Mutating a two-helix minibinder against a gamma-glutamylcyclotransferase family protein

The surface covered by this binder was made up of a short helix, neighbouring strands and several loops on a gamma-glutamylcyclotransferase family protein from Pseudomonadota. It mixed hydrophobic side chains, including phenylalanine, methionine and leucine, with several glutamates and an arginine. All structures and outcomes described here came from a structural model, so they are plausible predictions that have not been checked by experiment.

The target sequence was: MHKVFVFGTLKEGFPNFKTNKGIRYRGDFKTKERYPLYLVGERFSPWLVLQSGEGYPVKGQVFEVSDNVLAEMDALERITAVDGYRKVSVPVICLESGDEINVLAYGKPPEMLQSVEVMQELAGEYGLEHAALYRSRSAT

The 69-residue starting binder was: GLRERLRLITESFRLRVGFPTRMLERRLAAAGSGQEEEAARERFRRIIRTITRAFREAVREALEDARRQ

Predicted complex (target, then binder):
């Protein structure tokens, strides 16, 4: 089993949770380090930018996933593509207990910002007010 | 319920429009030609059309979901 940190649309209560096959681990978490969190492009997609020390601690949730589910998430996030996400290990802190664990997260290397339009900078949280107009591509 | 869902849809619309509006203002202030001005306005119009479409679809879905109950 692997632990995956999600901070955007895959969170419980958010638009893509229906595709999240993980089991929720504990309550809420934040990243130990600061990271930029942006809404990017015409779809206003949330990007965790892999430049620690910038931005804010990022609030999110942790899910336990099997090897098969992790492979599906890797494919969805296109981690082998030049323009895809990078899977990294980051320390996160449980907001309820203060416990620190290392988890997997999908982020964008900062050099990818040069090729996209940043639509908004978030103060460490992708909330329901950001998600309410999120539109996934065709379900096919 | 429906009221809260519509409130969130409206708030998301407002947030999404704010940044492109500020970007348009900056681009118009920096433009050195009418061609640059028109490019900035066309980009703004495209972004607003995308946001408006998402807004209409979200409202339609919210109303349809409420009618099923």
């Amino acid at each position: 089993m692997h632990k995956v940190f999600v901070f955007g649309t895959l969170k419980e209560g958010f638009p893509n949770f229906k595709t999240n096959k993980g089991i929720r681990y504990r309550g809420d978490f934040k990243t130990k380090e600061r990271y930029p969190l942006y809404l990017v492009g015409e779809r206003f997609s949330p990007w965790l930018v892999l430049q620690s020390g910038e931005g804010y601690p990022v609030k999110g949730q942790v899910f336990e996933v099997s090897d098969n589910v992790l492979a599906e998430m890797d494919a969805l996030e296109r981690i082998t593509a030049v323009d895809g996400y990078r899977k990294v290990s980051v320390p996160v802190i449980c907001l309820e207990s203060g416990d620190e664990i290392n988890v997997l997260a999908y982020g964008k290397p900062p050099e990818m910002l040069q090729s996209v339009e940043v639509m908004q900078e978030l103060a460490g949280e992708y909330g329901l007010e950001h998600a309410a107009l999120y539109r996934s591509r065709s379900a096919t | 319920g429906l009221r809260e869902r519509l409130r969130l849809i409206t708030e998301s619309f407002r947030l999404r429009v704010g940044f492109p509006t500020r970007m348009l203002e900056r681009r118009l202030a920096a433009a050195g030609s009418g061609q640059e001005e028109e490019a900035a306005r066309e980009r703004f119009r495209r972004i607003i059309r995308t946001i408006t479409r998402a807004f209409r679809e979200a409202v339609r879905e919210a109303l349809e979901d409420a009618r099923r109950q």

The binder's first helix lay against the target helix around Glu129 and Leu133, its second reached the target loops carrying Glu42, Glu117 and Arg135, and both touched the target's Phe44 and Met119. Each variant was made from, and compared with, the best design so far, called the template.

The first variant changed binder leucine 8 to isoleucine, phenylalanine 19 to tyrosine and isoleucine 51 to asparagine. Leu8 had rested on the target's Leu128 and Glu129, Phe19 on its Met119, and Ile51 on its Phe44. This was a far poorer predicted binder, and the model could not place it reliably. Altered packing at position 8 or lost hydrophobic surface at 51 might have been responsible, but the three mutations could not be separated.

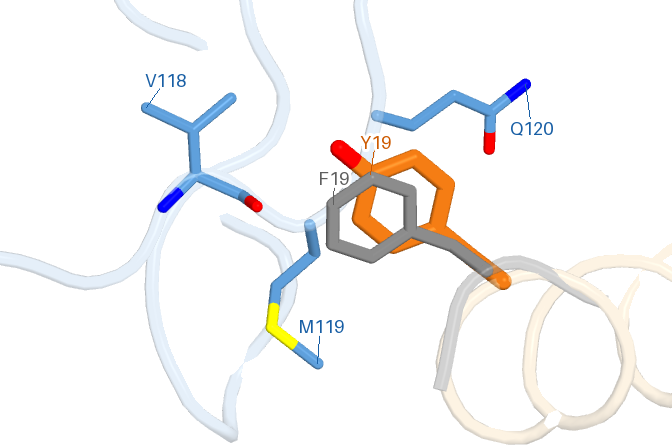
Phenylalanine 19 to tyrosine, overlaid on the earlier pose near target Val118, Met119 and Gln120, with the old side chain gray, the new one orange and target residues blue. These views use one predicted model apiece and draw its polar contacts as dashes; the text goes by what most predictions agree on, which may be fewer bonds.

Next, binder arginine 43 was changed to glutamine. The arginine had lain against the target's Glu117 and formed a salt bridge with it. The variant was expected to be a weaker binder, and its position on the target was uncertain. Glutamine can donate hydrogen bonds but is neutral, so the missing charge pair was the likely cost.

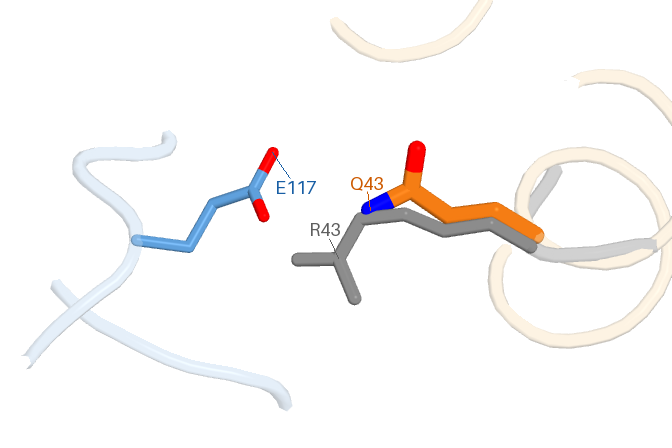
Arginine 43 to glutamine, overlaid on the earlier pose beside target Glu117.

Phenylalanine 19 to tyrosine was then tried alone, at the first-helix position that touched the target's Met119. It gave a better predicted binder and became the template. Tyr19 kept that contact and also reached the target's Glu117, suggesting that a ring with a polar tip suited this partly hydrophobic, partly charged patch. In hindsight, the first variant's trouble probably involved position 8, position 51 or both.

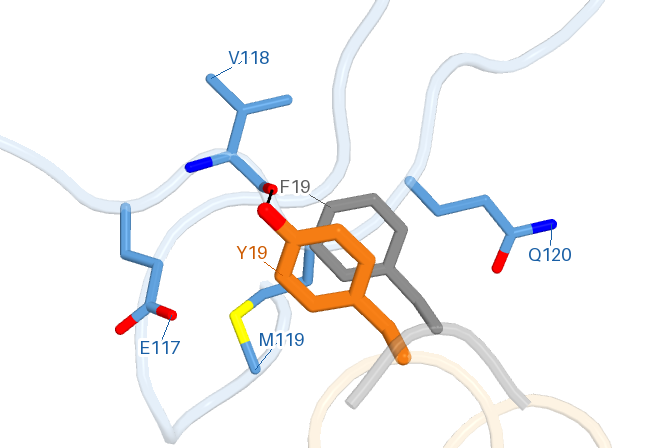
Phenylalanine 19 to tyrosine, with target Glu117, Val118, Met119 and Gln120.

Another variant returned binder tyrosine 19 to phenylalanine and changed isoleucine 51 to threonine. Tyr19 had contacted the target's Glu117 and Met119, and Ile51 its Phe44. A weaker binder was predicted, with no dependable binding geometry. Giving up the tyrosine plausibly explained some of the loss, leaving the threonine's share unknown.

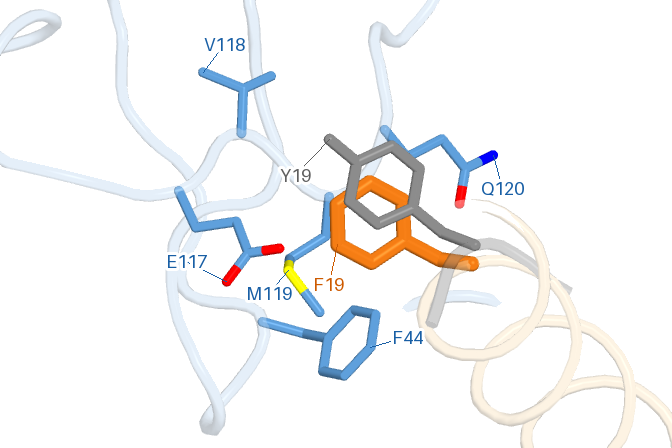
Tyrosine 19 to phenylalanine, overlaid on the earlier pose near target Phe44, Glu117 and Met119.

In the binder's second helix, alanine 58 to serine altered a residue that only grazed the target's Ala132 and Leu133. The result was a poorer predicted binder that the model could not dock with confidence. So faint a contact did not explain this, although serine's lower preference for helices may have mattered.

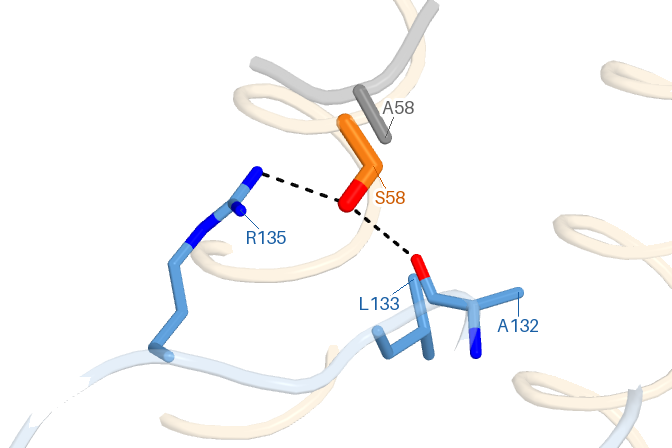
Alanine 58 to serine, with target Ala132, Leu133 and Arg135.

On the same helix, isoleucine 47 to tyrosine replaced a side chain that sat against the target's Met119. This variant was expected to be a much weaker binder. No reliable complex emerged, perhaps because the long, rigid ring was hard to accommodate where the helix crossed the methionine.

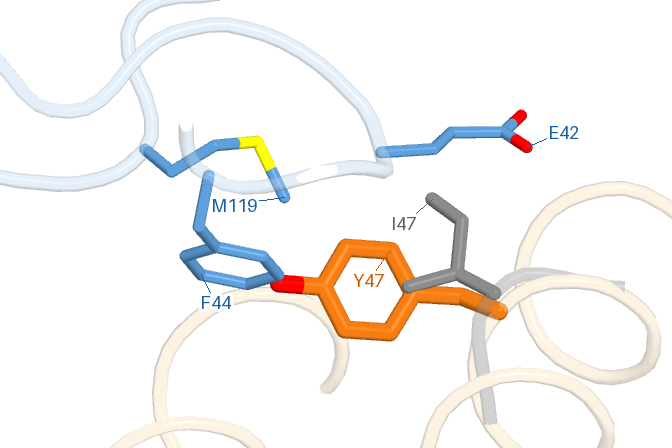
Isoleucine 47 to tyrosine, overlaid on the earlier pose near target Glu42, Phe44 and Met119.

Binder leucine 8 to alanine shortened the residue lying on the target's Leu128 and Glu129. It produced a far poorer predicted binder with no well-defined placement. Alanine favors helices, so the likelier cause was lost packing against the target helix, which a methyl group could hardly supply.

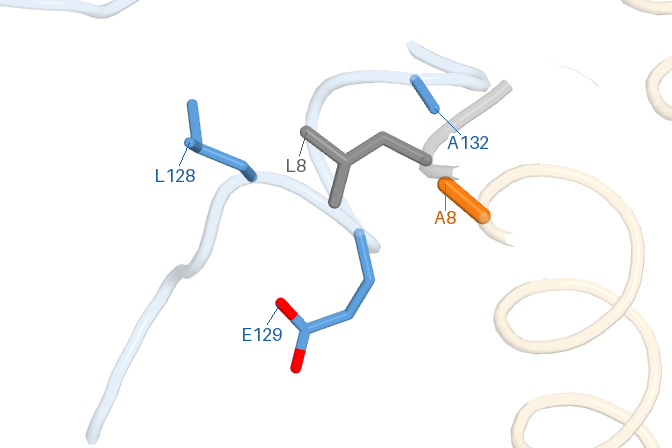
Leucine 8 to alanine, with target Leu128, Glu129 and Ala132.

Glutamate 61 to tyrosine came next, late in the binder's second helix. Glu61 had paired with the target's Arg135 in the starting design, though it made no consistent contact in the current template. The model predicted a much weaker binder and left its orientation unresolved. The template's contacts did not account for this, but losing a negative charge near Arg135 was one possibility.

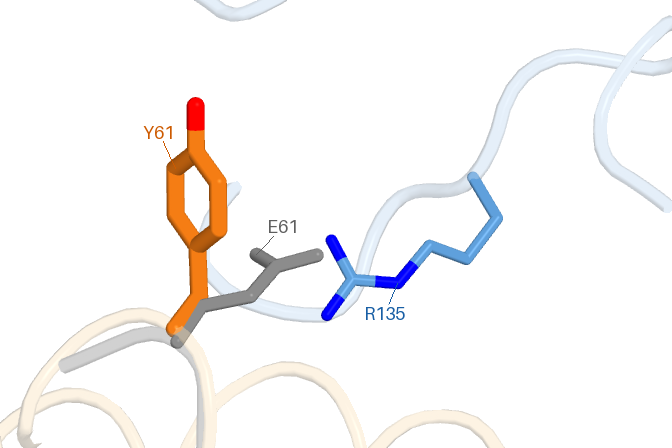
Glutamate 61 to tyrosine, overlaid on the earlier pose beside target Arg135.

Binder arginine 43 to histidine was then combined with isoleucine 51 to leucine. In the template, Arg43 had formed salt bridges with the target's Glu42 and Glu117, while Ile51 touched its Phe44. The pair made a poorer predicted binder. His43 lay against Glu117 and hydrogen-bonded to it, and Leu51 stayed on Phe44. Binder Arg16 and Thr50 gained packing, but Leu8 left the target's Leu128 and Arg27 lost its salt bridge to the target's Glu117. Histidine is mostly neutral, so lost charge was again a reasonable suspect, though the leucine could have contributed.

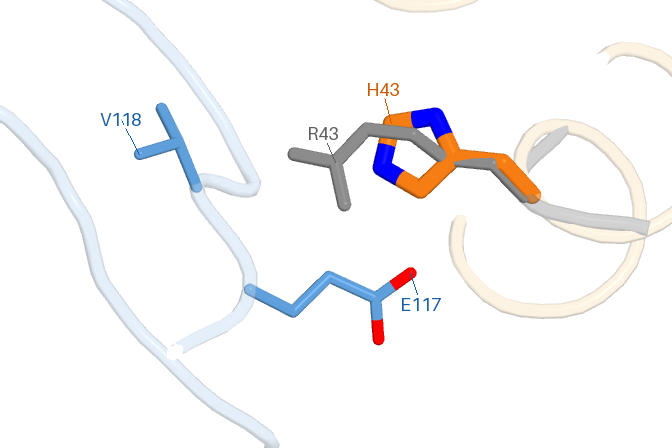
Arginine 43 to histidine near target Glu117 and Val118, with the old binder overlaid on the new pose.

A triple variant changed binder arginine 16 to aspartate, methionine 23 to lysine and arginine 46 to lysine. Arg16 had lain across the target's Phe44 and Leu133, Met23 had no lasting target contact, and Arg46 had paired with the target's Glu42. It was expected to be a weaker binder and could not be positioned with any certainty. Aspartate may have been a poor match for a hydrophobic patch on an acidic surface, but its effect was not isolated.

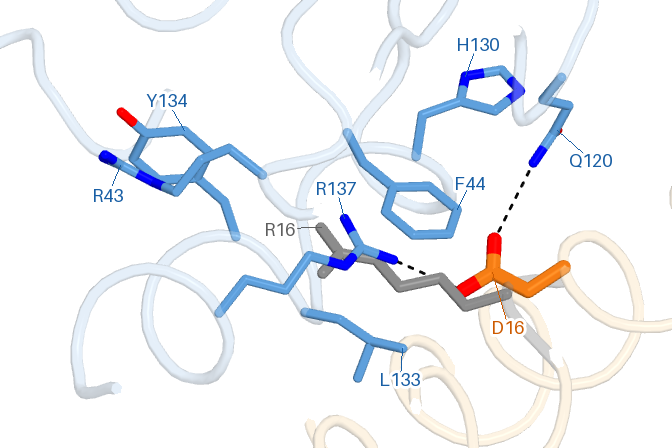
Arginine 16 to aspartate, with target Phe44, Gln120, His130 and Leu133.

Arginine 16 to threonine was tested alone, again replacing the binder residue over the target's Phe44 and Leu133. This was a better predicted binder and was carried forward. Thr16 kept both contacts, while binder Tyr19 reached the target's Glu121 and Thr50 met its Phe44 and Met119. The salt bridge from binder Arg27 to target Glu117 disappeared. The smaller side chain probably let both helices settle more snugly.

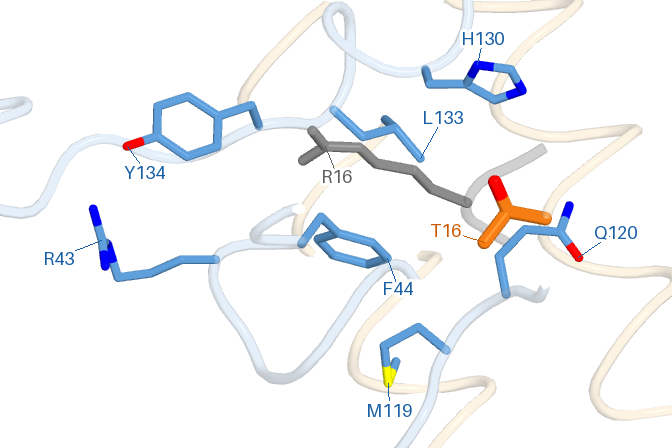
Arginine 16 to threonine, with target Phe44, Met119, Gln120 and Leu133.

On that template, tyrosine 19 to leucine was paired with isoleucine 51 to leucine. Binder Tyr19 now lay along the target's Val118, Met119, Gln120 and Glu121, and Ile51 touched its Phe44 and Met119. A far poorer predicted binder resulted, without a trustworthy bound arrangement. Leucine presumably could not cover that stretch as the flat ring had, although the mutation at 51 may have shared the blame.

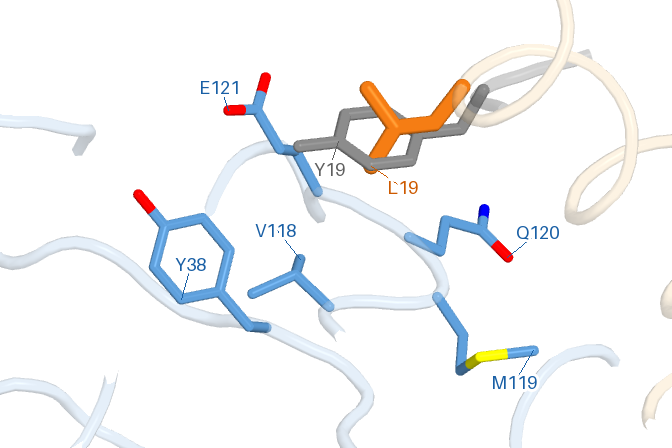
Tyrosine 19 to leucine, with target Val118, Met119, Gln120 and Glu121.

Tyrosine 19 to lysine put a flexible, positive side chain in place of the ring spanning the target's Val118 to Glu121. The variant was expected to be a weaker binder. Lys19 made only a hydrogen bond to the Val118 backbone, while binder Thr16 lost its packing against target Leu133, as did Arg43 against target Glu117. The ring's broad contact seemed to be worth more here than a positive charge, even with glutamates nearby.

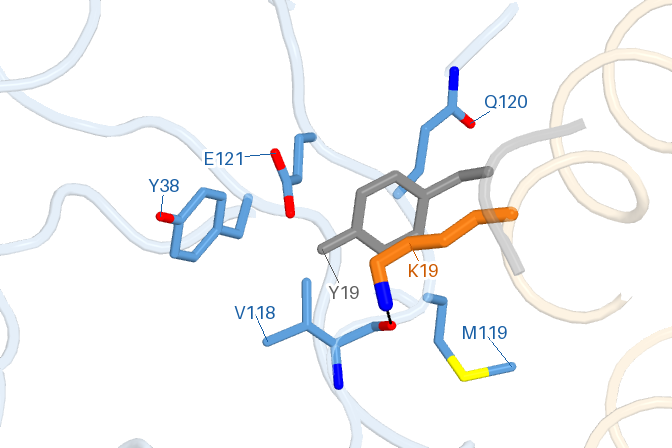
Tyrosine 19 to lysine, with target Tyr38 and Val118 through Glu121.

The following variant changed binder serine 12 to glycine, isoleucine 47 to threonine and threonine 50 to tryptophan. Ser12 had hydrogen-bonded to the backbone of the target's Glu129 and touched its Leu133. Ile47 had contacted the target's Glu117 and Met119, and Thr50 its Glu42, Phe44 and Met119. Together the mutations gave a better predicted binder, which became the template.

Trp50 spread over the target's Gly41, Glu42, Glu117 and Met119, Thr47 stayed on Met119, and binder Arg53 gained a salt bridge to Glu42. Gly12 made only glancing contact. The broad indole, perhaps given room by the smaller residue at 47, may have outweighed the lost hydrogen bond, but no single mutation could be credited.

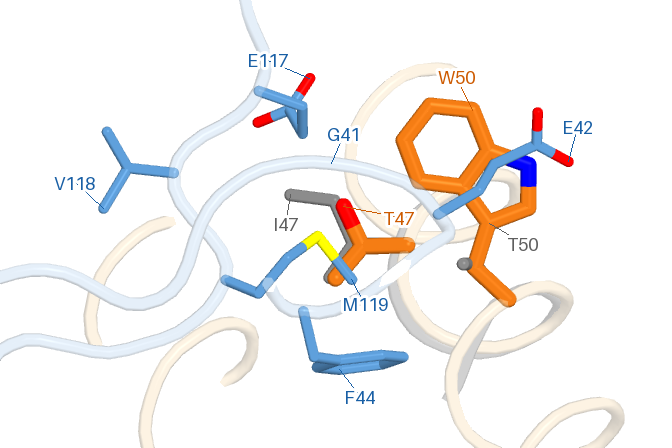
Threonine 50 to tryptophan and isoleucine 47 to threonine, with target Gly41, Glu42, Glu117 and Met119.

One turn further along the second helix, alanine 54 to histidine altered a residue nestled among the target's Phe44, Leu133 and Arg135. This was expected to be a much weaker binder, and no convincing complex was found. The space that held a methyl group was probably too tight for a ring.

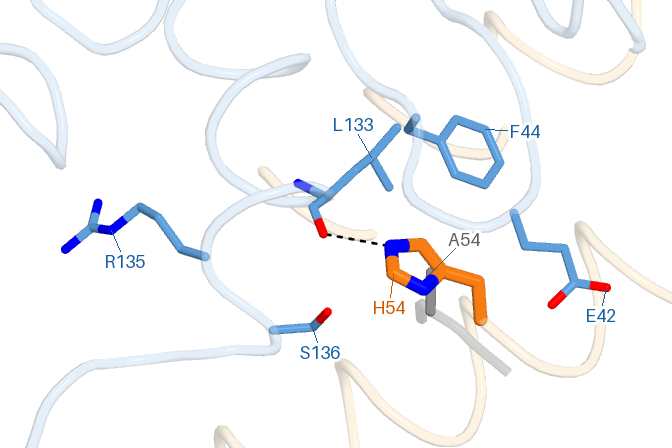
Alanine 54 to histidine, with target Phe44, Leu133 and Arg135.

Binder threonine 16 to isoleucine, arginine 43 to histidine and threonine 47 to tyrosine were then made together. Thr16 had touched the target's Phe44 and Leu133, Arg43 had paired with its Glu117, and Thr47 had rested on its Met119. The combination was a far poorer predicted binder.

Yet Ile16 added the target's Leu39, His43 hydrogen-bonded to its Glu117, and Tyr47 lay against its Val118 and Met119 and hydrogen-bonded to their backbone. Against that, the salt bridge at 43 was gone, binder Leu15 lost a backbone hydrogen bond to target Gln120, and Tyr19 left target Glu121. These contacts did not readily explain so large a drop, though His43 and Tyr47 had each appeared in a poorer variant before.

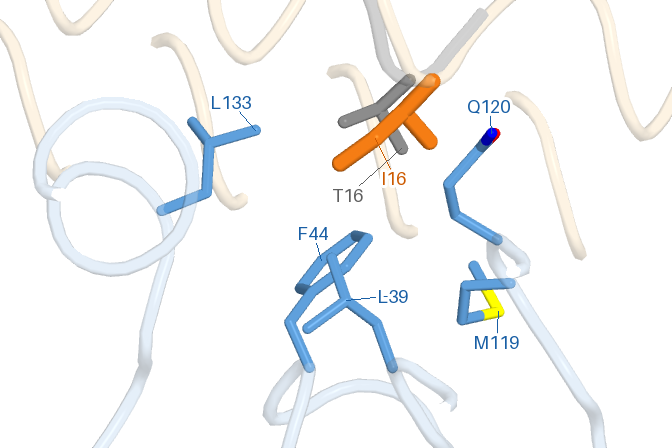
Threonine 16 to isoleucine, with target Leu39, Phe44 and Leu133.

Another variant changed binder leucine 15 to glutamine and isoleucine 51 to histidine. Leu15 had touched the target's Glu129 and made the backbone hydrogen bond to its Gln120, while Ile51 sat on its Phe44 and Met119. This one was expected to be a stronger binder and took over as the template.

Gln15 hydrogen-bonded to the target's Glu129 and His130. His51 preserved the isoleucine's contacts and added a hydrogen bond to the Met119 backbone. Binder Thr16 shifted from target Phe44 to Gln120, and Ala54 lost touch with target Leu133 and Arg135. The gain plausibly came from polar groups finding partners while the packing at 51 survived, though either mutation could have dominated.

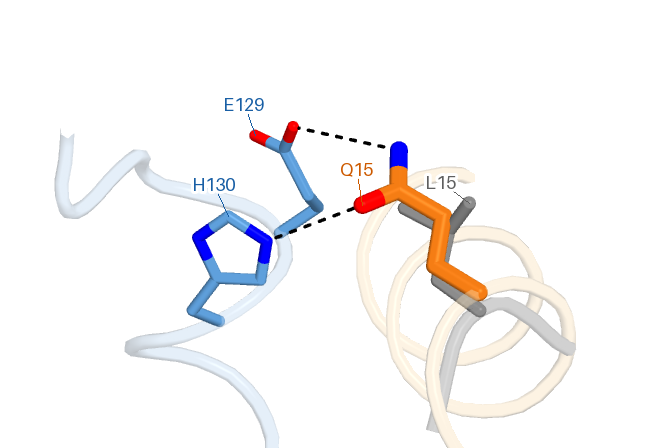
Leucine 15 to glutamine, with target Glu129 and His130.

Glycine 12 to lysine added a side chain where the binder's first helix only brushed the target's Glu129 and Leu133. It yielded a far poorer predicted binder whose placement was unclear. Lysine might have paired with the glutamate, but the helices probably ran too close for it, since both serine and glycine had fitted there.

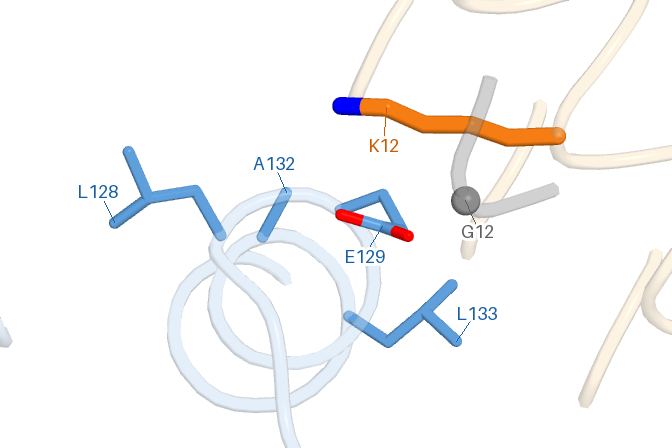
Glycine 12 to lysine, with target Glu129, Ala132 and Leu133.

Binder threonine 16 to glutamate changed the residue now touching the target's Gln120 and Leu133. A much weaker binder was predicted, again with no secure position on the target. A carboxylate was probably costly to bury beside hydrophobic residues on an already acidic surface, in keeping with the earlier variant containing aspartate.

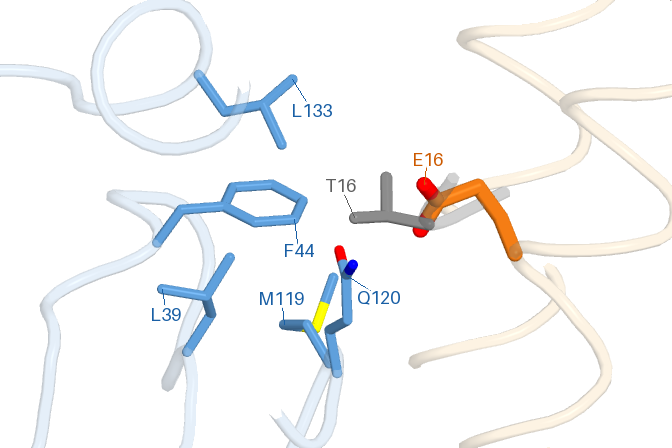
Threonine 16 to glutamate, with target Phe44, Gln120 and Leu133.

The best design overall was therefore the template that introduced Gln15 and His51, which also carried Gly12, Thr16, Tyr19, Thr47 and Trp50. It was a far better predicted binder than the starting design, and its interface was modelled with confidence.

Its sequence was: GLRERLRLITEGFRQTVGYPTRMLERRLAAAGSGQEEEAARERFRRTIRWHTRAFREAVREALEDARRQ

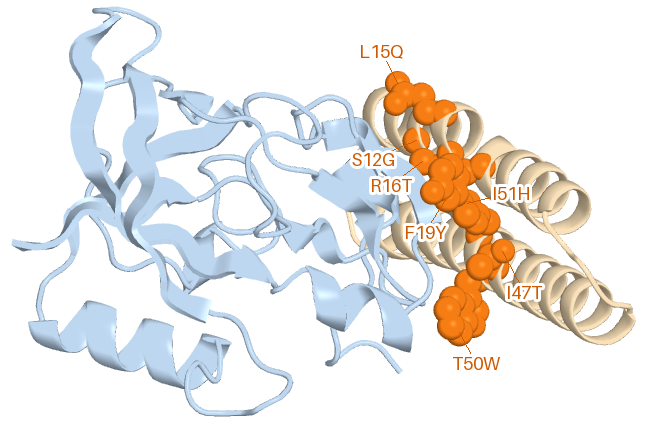
The whole final complex, with the target pale blue, the binder pale orange and side chains that differ from the start as orange spheres.

Overall, the predictions favored a binder that surrounded the target's Met119 with rings bearing polar groups. Tyr19 lay along the target's Val118 to Glu121 and hydrogen-bonded to that glutamate, Trp50 spanned the neighbouring loops, and His51 combined packing on target Phe44 with a hydrogen bond to the Met119 backbone. Against the target helix, the preferred design had hydrophobic bulk at Leu8 and a hydrogen-bonding amide at Gln15. Single mutations supported Leu8 and Tyr19, whereas Gln15, Trp50 and His51 were favored only in combinations.

Around the rim, the predictions favored complementary charges, with binder Arg43 and Arg46 facing target Glu117, Arg53 facing target Glu42, and Glu61 facing target Arg135. They also favored compact, uncharged binder residues: glycine or serine at 12, threonine at 16, threonine or isoleucine at 47, and alanine at 54 and 58. The changes they argued against were an acid at 16, a long side chain at 12, a ring at 47, 54 or 61, serine at 58, trimming Leu8, and removing either the ring at 19 or the positive charge at 43.